Client: A glutamate stands out at this site, on a helix beside a run of greasy side chains. The target is a bacterial pseudouridine 5-phosphate glycosidase, possibly just one domain: MNFSQEVTTAKQQGKPIVALESTIISHGMPYPQNVKMAKTVEDIIRKEGAIPATIAIIDGKIKIGLEEDELELLASSSEVIKVSRRDLAETIATNRIGANHCSFNNDFVLN

My starting minibinder has 65 residues: LNFRKTDDYPKAEAGGGDPAVFEAELTPDEKLYLIIRPDPNDPYLAVAFHVIKDKDGNIIRQPPP

Predicted starting complex, target first:
């Protein structure tokens, strides 16, 4: 698992973290409205005093907190698949790009 | 998109607890909700998800279980 620098710093400083699903970015809205929405949502969370951690599988790695170029990749790529807990091992093993729902986010951020 | 905080979202649909809900007009016919639900066991953690509703309040895009 890879934690973004922002998430890593937040864990070290004891700041609240908000885990976000990524499927709406890849499969819920057209580009470029989807990435604009994602950035706006992250700004809302920061204004509330918390640190956003959007979660996705990129290059076979679980990414906890995404950089701007990773958000752009999720928003624009036609190769992003929907990932459930069942599909997670296969997605990682095949180095696919996956968008996940929040149903298992607790397991990632707590580790 | 212009989000505004709302107190009118049903708490049962937000997963209970003390959620924070923001809404935005996605199209003239659709609203996008951002729902932030604090973790009941960890004060430093919350989860967030989205719901899209049509103009009649029907959920068009549901979060996964």
């Amino acid at each position: 698992m890879n934690f973004s620098q922002e998430v890593t710093t937040a864990k070290q400083q004891g700041k609240p973290i908000v885990a976000l699903e990524s499927t709406i970015i890849s499969h819920g809205m057209p580009y470029p409205q989807n990435v604009k929405m994602a950035k706006t949502v992250e700004d809302i969370i920061r204004k509330e005093g918390a640190i956003p951690a959007t979660i996705a599988i990129i290059d076979g790695k679980i990414k906890i907190g995404l950089e701007e170029d990773e958000l752009e990749l999720l928003a624009s790529s036609s190769e992003v698949i929907k990932v459930s807990r069942r599909d997670l091992a296969e997605t990682i093993a095949t180095n696919r790009i996956g968008a996940n729902h929040c149903s298992f986010n607790n397991d990632f951020v707590l580790n | 998109l212009n989000f505004r905080k709302t107190d009118d979202y049903p708490k049962a649909e937000a997963g209970g607890g003390d959620p924070a809900v923001f809404e935005a007009e996605l199209t003239p016919d659709e609203k996008l909700y951002l729902i932030i639900r604090p973790d009941p066991n960890d004060p430093y953690l919350a989860v967030a998800f989205h719901v899209i509703k049509d103009k009649d309040g029907n959920i068009i895009r549901q979060p996964p279980p």

How do they fit together?

Consultant: The structures and binding effects here all come from computation, and none is a laboratory measurement. The binder's third strand pairs with the target's strand at Ile17 and Ala19. Beside it, binder Leu1, Phe3, Phe22, Leu32 and Leu34 cover the target helix bearing Met37, Val41, Ile44 and that glutamate, Glu48.

Client: My first candidate mutates the binder with Leu34Ala, Tyr44Ser, Ala46Gly and Val47Ile. Leu34 touches target Val41 and Ile44, Tyr44 lies against target Gly14 and Pro16, Ala46 pairs with the target strand, and Val47 only grazes it.

Consultant: Predicted affinity is about the same, so the start remains the working design. Ser44 loses steady contact and Ala34 reaches only target Val41, but Gly46 keeps both backbone hydrogen bonds. The strand pairing may matter more than these side chains.

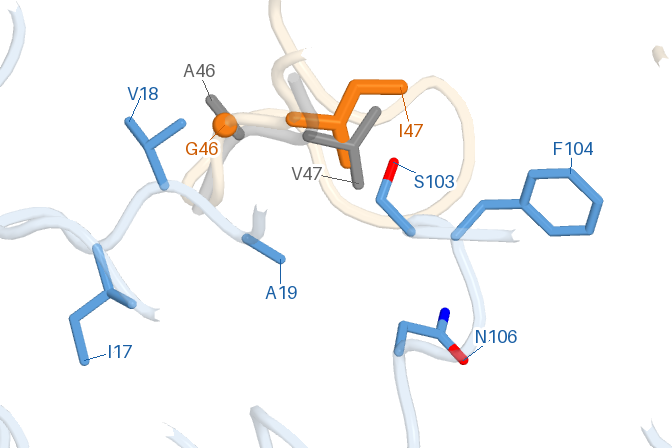
Ala46Gly and Val47Ile near target Ile17, Val18 and Ala19, with old side chains gray, new ones orange and target residues blue. Each close-up shows one of several predicted models, with close polar atoms joined by dashes; the discussion ignores those that don't recur across predictions.

Client: What about Ala46Val, Val47Tyr, Ile52Val and Arg61Val? The first two sit along the paired strand, while Ile52 and Arg61 brush target Ile24 and Gly28 respectively.

Consultant: This has lower predicted affinity and is dropped. Val46 meets target Val18 and Tyr47 meets target Asn106, but position 46 loses its backbone bonds. Extra bulk may pry the strands apart, though no mutation is isolated.

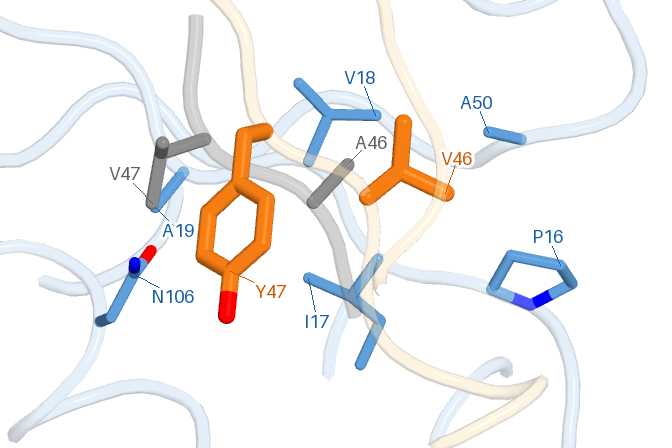
Ala46Val and Val47Tyr beside target Ile17, Val18, Ala19 and Asn106.

Client: Suppose I combine Leu34Met, Asp42Glu, Tyr44Phe and Ala48Val. Leu34 and Tyr44 have their starting contacts, Asp42 skims target Leu110, and Ala48 bonds to target Ala19 and touches Leu20.

Consultant: Predicted affinity is much lower. Val48 adds contact with target Val18 and Glu42 rests on target Leu110, yet binder Ile36, Phe22 and Phe49 each lose a contact. Crowding by the branched valine is one possible cause among the four.

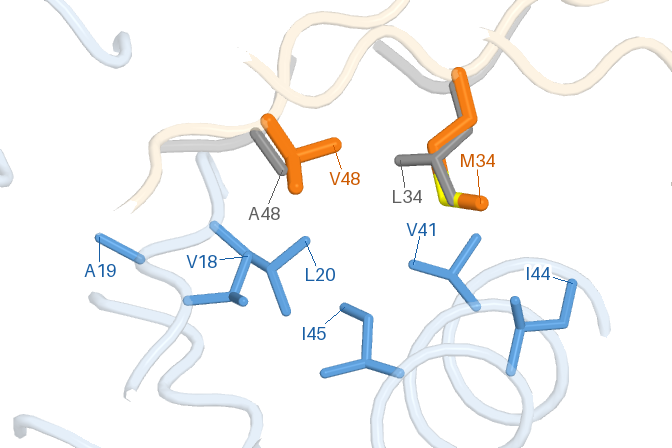
Ala48Val and Leu34Met with target Val18, Leu20, Val41 and Ile44.

Client: And Arg61Trp alone? That loop arginine hardly reaches target Gly28.

Consultant: Higher predicted affinity makes this the working design. Trp61 lies across target Thr23, Ile24 and Gly28. Its broad ring probably buries surface that the flexible, charged arginine leaves open. Binder Ala48 also takes over from His50 in hydrogen bonding to target Glu21.

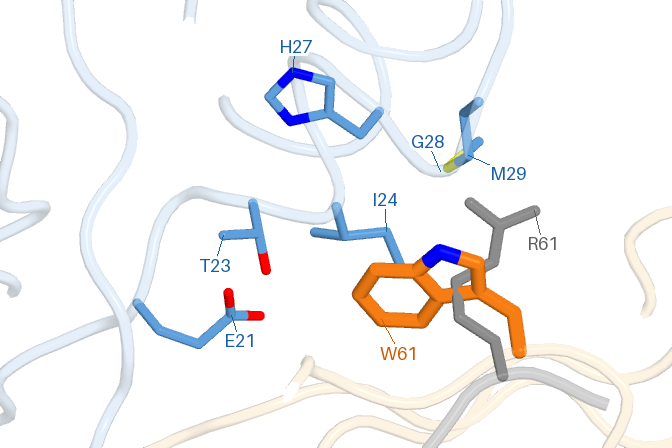
Arg61Trp next to target Thr23, Ile24, His27 and Gly28.

Client: Next is Phe22Asn, in the first strand, where the ring rests on target Ile44 and Glu48.

Consultant: Here predicted affinity is far lower. Asn22 touches only target Ile44, and binder Leu1 and Phe3 shift from their places on the helix. A small polar group seems unable to hold this hydrophobic cluster together.

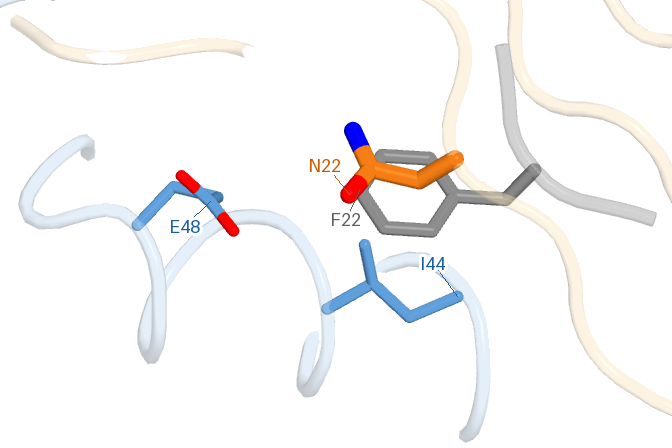
Phe22Asn facing target Ile44 and Glu48.

Client: How does Phe49Lys fare? This third-strand phenylalanine contacts target Glu21 and Cys102.

Consultant: Predicted affinity is essentially unchanged, and the working design keeps Phe49. Despite their opposite charges, Lys49 makes only glancing contact with target Glu21. A nearby acid does not guarantee a salt bridge.

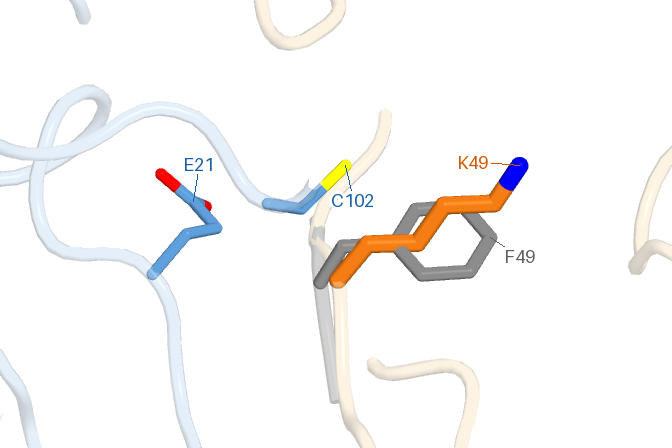
Phe49Lys near target Glu21 and Cys102.

Client: Take Pro10Asp, Ala20Glu, Tyr44Arg and Val47Thr together. Pro10 and Ala20 have no steady target contact. Tyr44 covers target Gly14 and Pro16 and bonds to Ile17, while Val47 lightly touches the target strand.

Consultant: Predicted affinity is much higher, and all four enter the working design. Arg44 keeps the backbone bond, binder Lys5 gains a salt bridge to target Glu48, and binder Pro64 reaches target Lys82. Asp10 and Thr47 contribute little contact, and Glu20 sits near the like charge of target Glu48. The benefit may be indirect, and no single mutation can claim it.

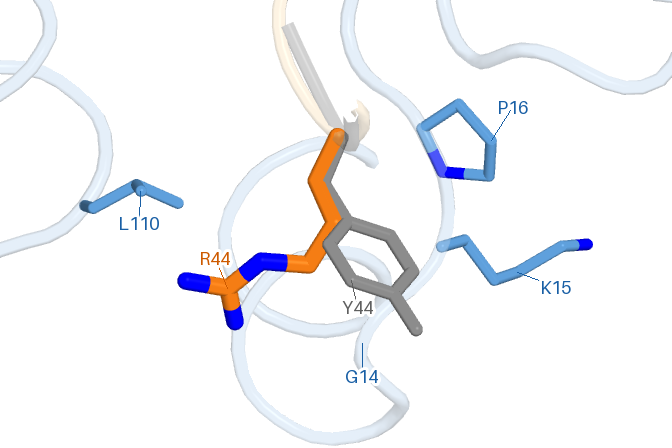
Tyr44Arg alongside target Gly14, Lys15, Pro16 and Leu110.

Client: Now Lys5Ala, Arg44Met, Ile52Val and Pro63Ala. Lys5 makes that salt bridge, Arg44 bonds to target Ile17, Ile52 touches target Ile24, and Pro63 grazes target Glu21, Thr23 and His101.

Consultant: The candidate has far lower predicted affinity. Met44 gains packing on target Gly14 through Pro16, Val52 moves to target Met29, and Ala63 meets target Ile24. But the salt bridge disappears, and binder Leu1 and Phe3 lose helix contacts, which plausibly outweighs those gains.

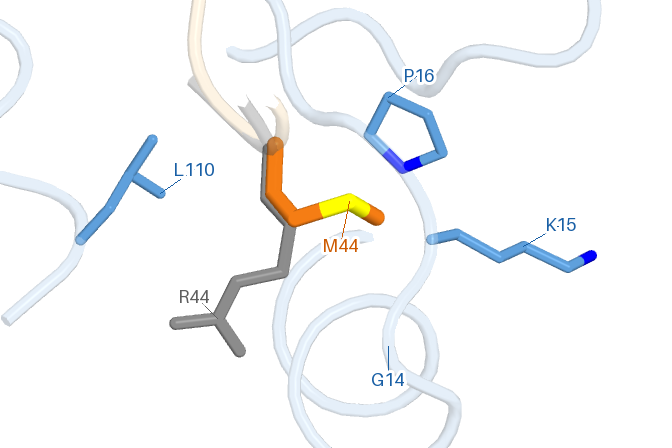
Arg44Met with target Gly14, Lys15 and Pro16.

Client: What of Phe22His, Leu34Arg, Leu45Tyr and Thr47Ile? Phe22 and Leu34 cover the target helix, Leu45 touches target Asn106, Val109 and Leu110, and Thr47 skims the target strand.

Consultant: Predicted affinity comes out much lower. Tyr45 touches target Ile17, Val109 and Leu110, and Ile47 reaches target Asn105 and Asn106. Arg34 pairs with target Glu48, but binder Lys5 lets go, and His22 loses target Ile44. Polar groups in the helix-facing cluster are a plausible cause, though all four change together.

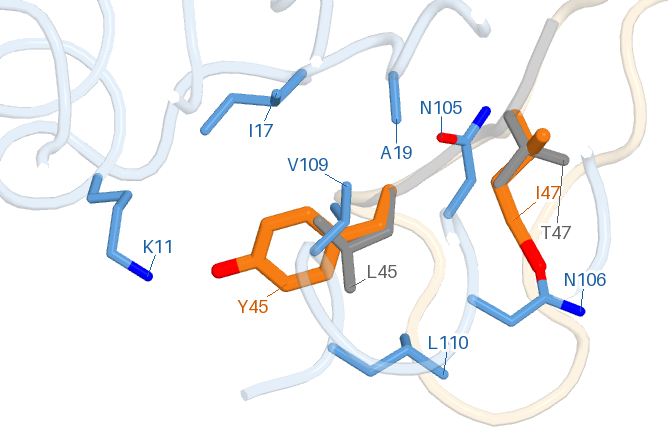
Leu45Tyr and Thr47Ile among target Ile17, Asn105, Asn106, Val109 and Leu110.

Client: Consider Leu32Lys by itself. This second-strand leucine sits against target Met37.

Consultant: Predicted affinity is sharply lower. Lys32 still touches target Met37, but the binder's Lys5 salt bridge and Pro64 contact with target Lys82 vanish. A charge on this greasy surface may unsettle the wider fit.

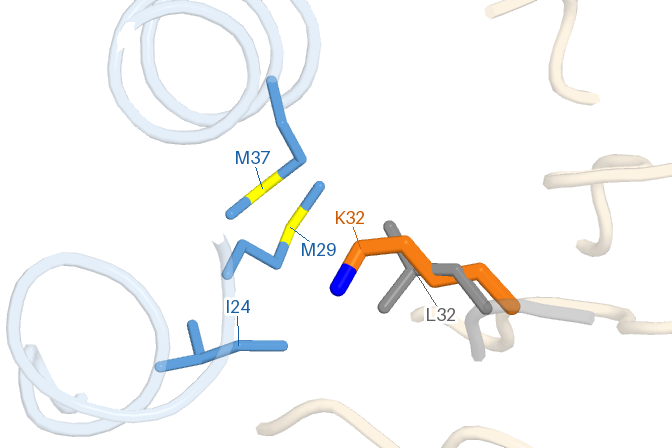
Leu32Lys near target Ile24, Met29 and Met37.

Client: And Pro64Leu, in the tail? The proline nestles against target Thr23, Lys82 and His101, with a backbone bond to the histidine.

Consultant: That gives much lower predicted affinity. Leu64 touches only target His101, and the tail's backbone bonds to it are lost. Proline's rigid ring probably holds the tail in a shape that fits.

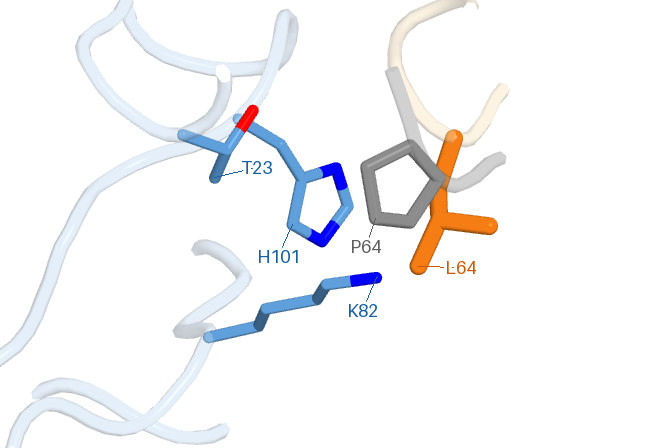
Pro64Leu beside target Thr23, Lys82 and His101.

Client: Another candidate has Leu1Ala, Glu20Phe, Leu34Lys and Ala46Ile. Leu1 touches target Met37, Glu20 lies near target Glu48, Leu34 touches target Val41, and Ala46 pairs with the target strand.

Consultant: Predicted affinity is far lower, and the binder has no reliably predicted placement, so new contacts cannot be read. Weakening the hydrophobic cluster while crowding the strand could explain it, but that is conjecture.

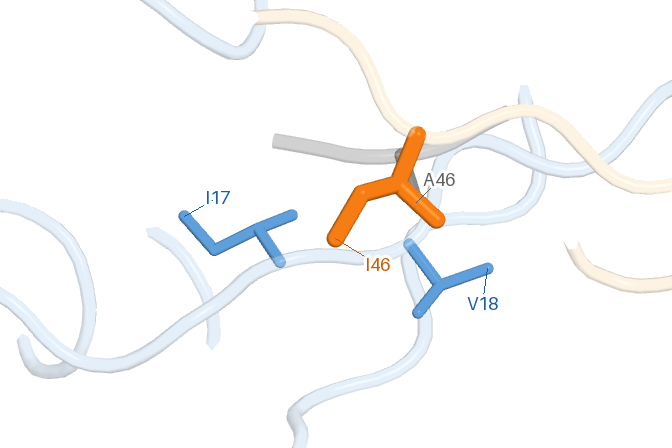
Ala46Ile with target Ile17 and Val18.

Client: How about Lys5Ala, Glu20Pro, Phe22Tyr and Ala46Gln? The first three old residues surround target Glu48, and Ala46 bonds to target Ile17 and Ala19.

Consultant: Again predicted affinity is much lower. Tyr22 hydrogen bonds to target Glu48, but the salt bridge is gone, and Gln46 loses the bond to target Ile17. Pro20, which has no steady contact, could also distort the binder's first strand. Any of these may contribute.

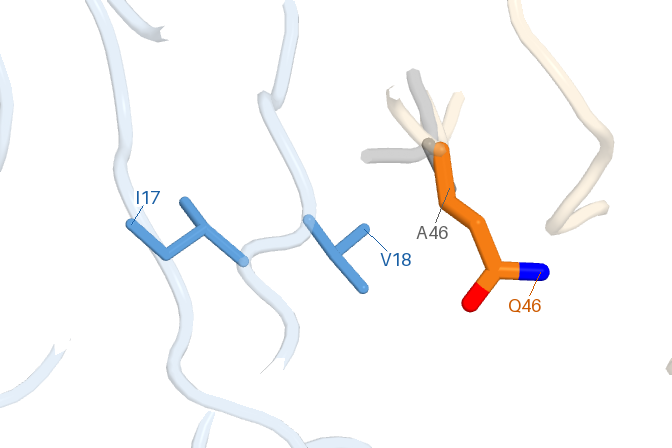
Ala46Gln next to target Ile17 and Val18.

Client: What does Leu32Phe do to the spot where leucine meets target Met37?

Consultant: It leaves predicted affinity far lower. Phe32 keeps target Met37 and adds Ile24, yet the same Lys5 and Pro64 contacts disappear as with lysine. The position seems to need leucine's size and shape, beyond mere hydrophobicity.

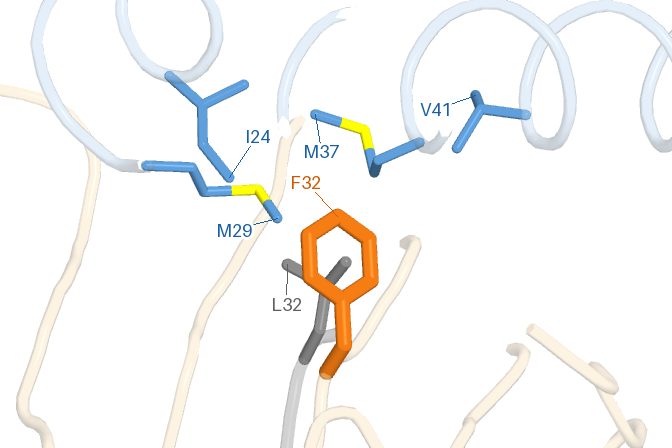
Leu32Phe among target Ile24, Met29, Met37 and Val41.

Client: Take Leu45Tyr on its own. The leucine rests on target Asn106, Val109 and Leu110.

Consultant: Predicted affinity is higher, and Tyr45 joins the working design. It keeps those contacts, adds target Ala19, Phe104 and Asn105, and hydrogen bonds to the Phe104 backbone. Binder Asp42 also bonds to target Asn106. A ring with a polar tip appears to suit this partly polar pocket. The earlier loss with Tyr45 therefore likely comes from its companion mutations or their combination.

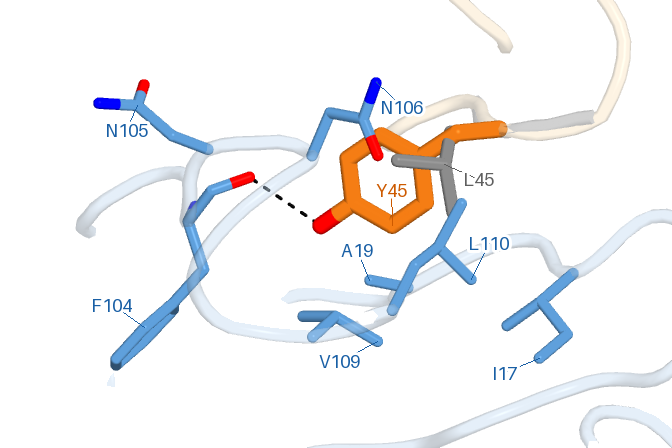
Leu45Tyr with target Ala19, Phe104, Asn105, Asn106, Val109 and Leu110.

Client: What happens with Phe49Met, where the ring now touches target Glu21?

Consultant: Predicted affinity is much lower. Met49 scarcely reaches target Glu21, binder Asp42 releases target Asn106, and Tyr45 loses target Ala19. Lysine is tolerated here in an earlier background, so losing the ring is not a sufficient explanation, and the contacts leave the difference unclear.

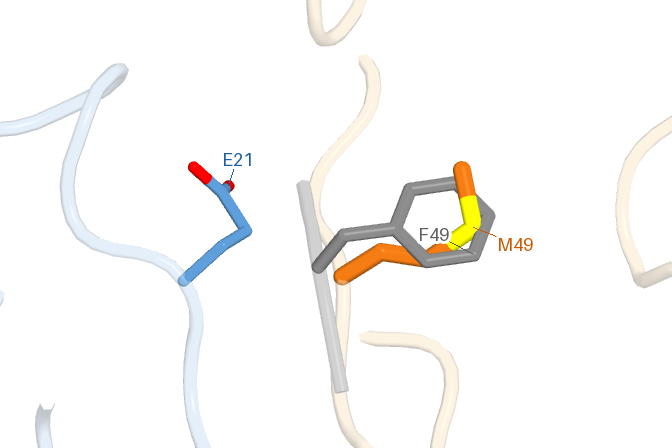
Phe49Met beside target Glu21.

Client: And Tyr45Arg, replacing the ring that spans target Ala19, Phe104 through Asn106, Val109 and Leu110?

Consultant: Far lower predicted affinity follows. Arg45 makes only a hydrogen bond to the target's Val109 backbone, and the binder's Asp42 and Lys5 interactions are lost. The charged chain probably cannot replace the packing that either leucine or tyrosine supplies.

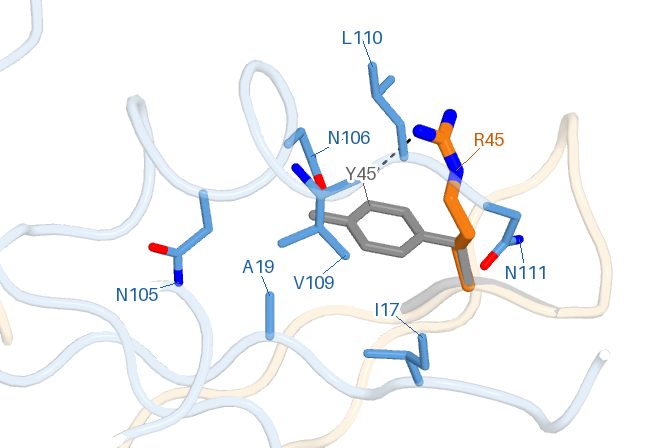
Tyr45Arg near target Ala19, Asn106, Val109 and Leu110.

Client: Which design comes out best overall?

Consultant: The one carrying Pro10Asp, Ala20Glu, Tyr44Arg, Leu45Tyr, Val47Thr and Arg61Trp. Its modelled interface is confident, and its predicted affinity is much higher than the start's: LNFRKTDDYDKAEAGGGDPEVFEAELTPDEKLYLIIRPDPNDPRYATAFHVIKDKDGNIIWQPPP

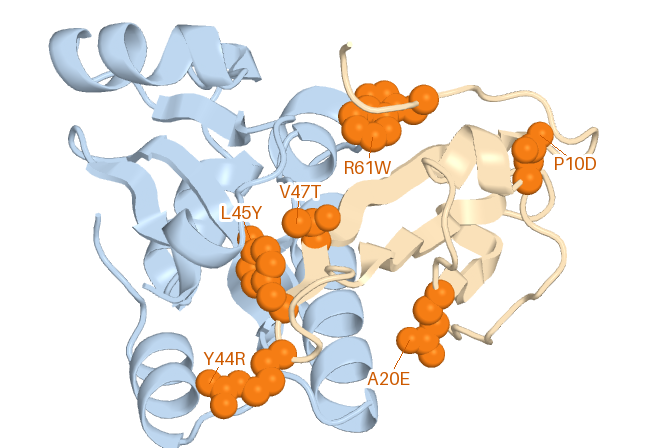
The whole final complex, target pale blue and binder pale orange, with side chains that differ from the start as orange spheres.

Client: So what does this target want from a binder?

Consultant: The predictions favor a strand paired with target Ile17, Ala19 and Glu21, with small residues at binder positions 46 and 48. Larger ones there appear only in candidates with lower predicted affinity, though always alongside other mutations.

Over the target helix, they favor a hydrophobic cluster of binder Leu1, Phe3, Phe22, Leu32 and Leu34, with Lys5 at its edge pairing with target Glu48. Binder Tyr45 suits the pocket by target Phe104 and Val109, Trp61 covers target Thr23, Ile24 and Gly28, and Pro64 holds the tail against target His101. Binder position 44 seems more permissive, while Phe49 is safest retained.

They argue against a small polar residue at binder position 22, charge or extra bulk at 32, arginine at 45 and leucine at 64. An added contact seems to help only when the rest of the interface stays seated.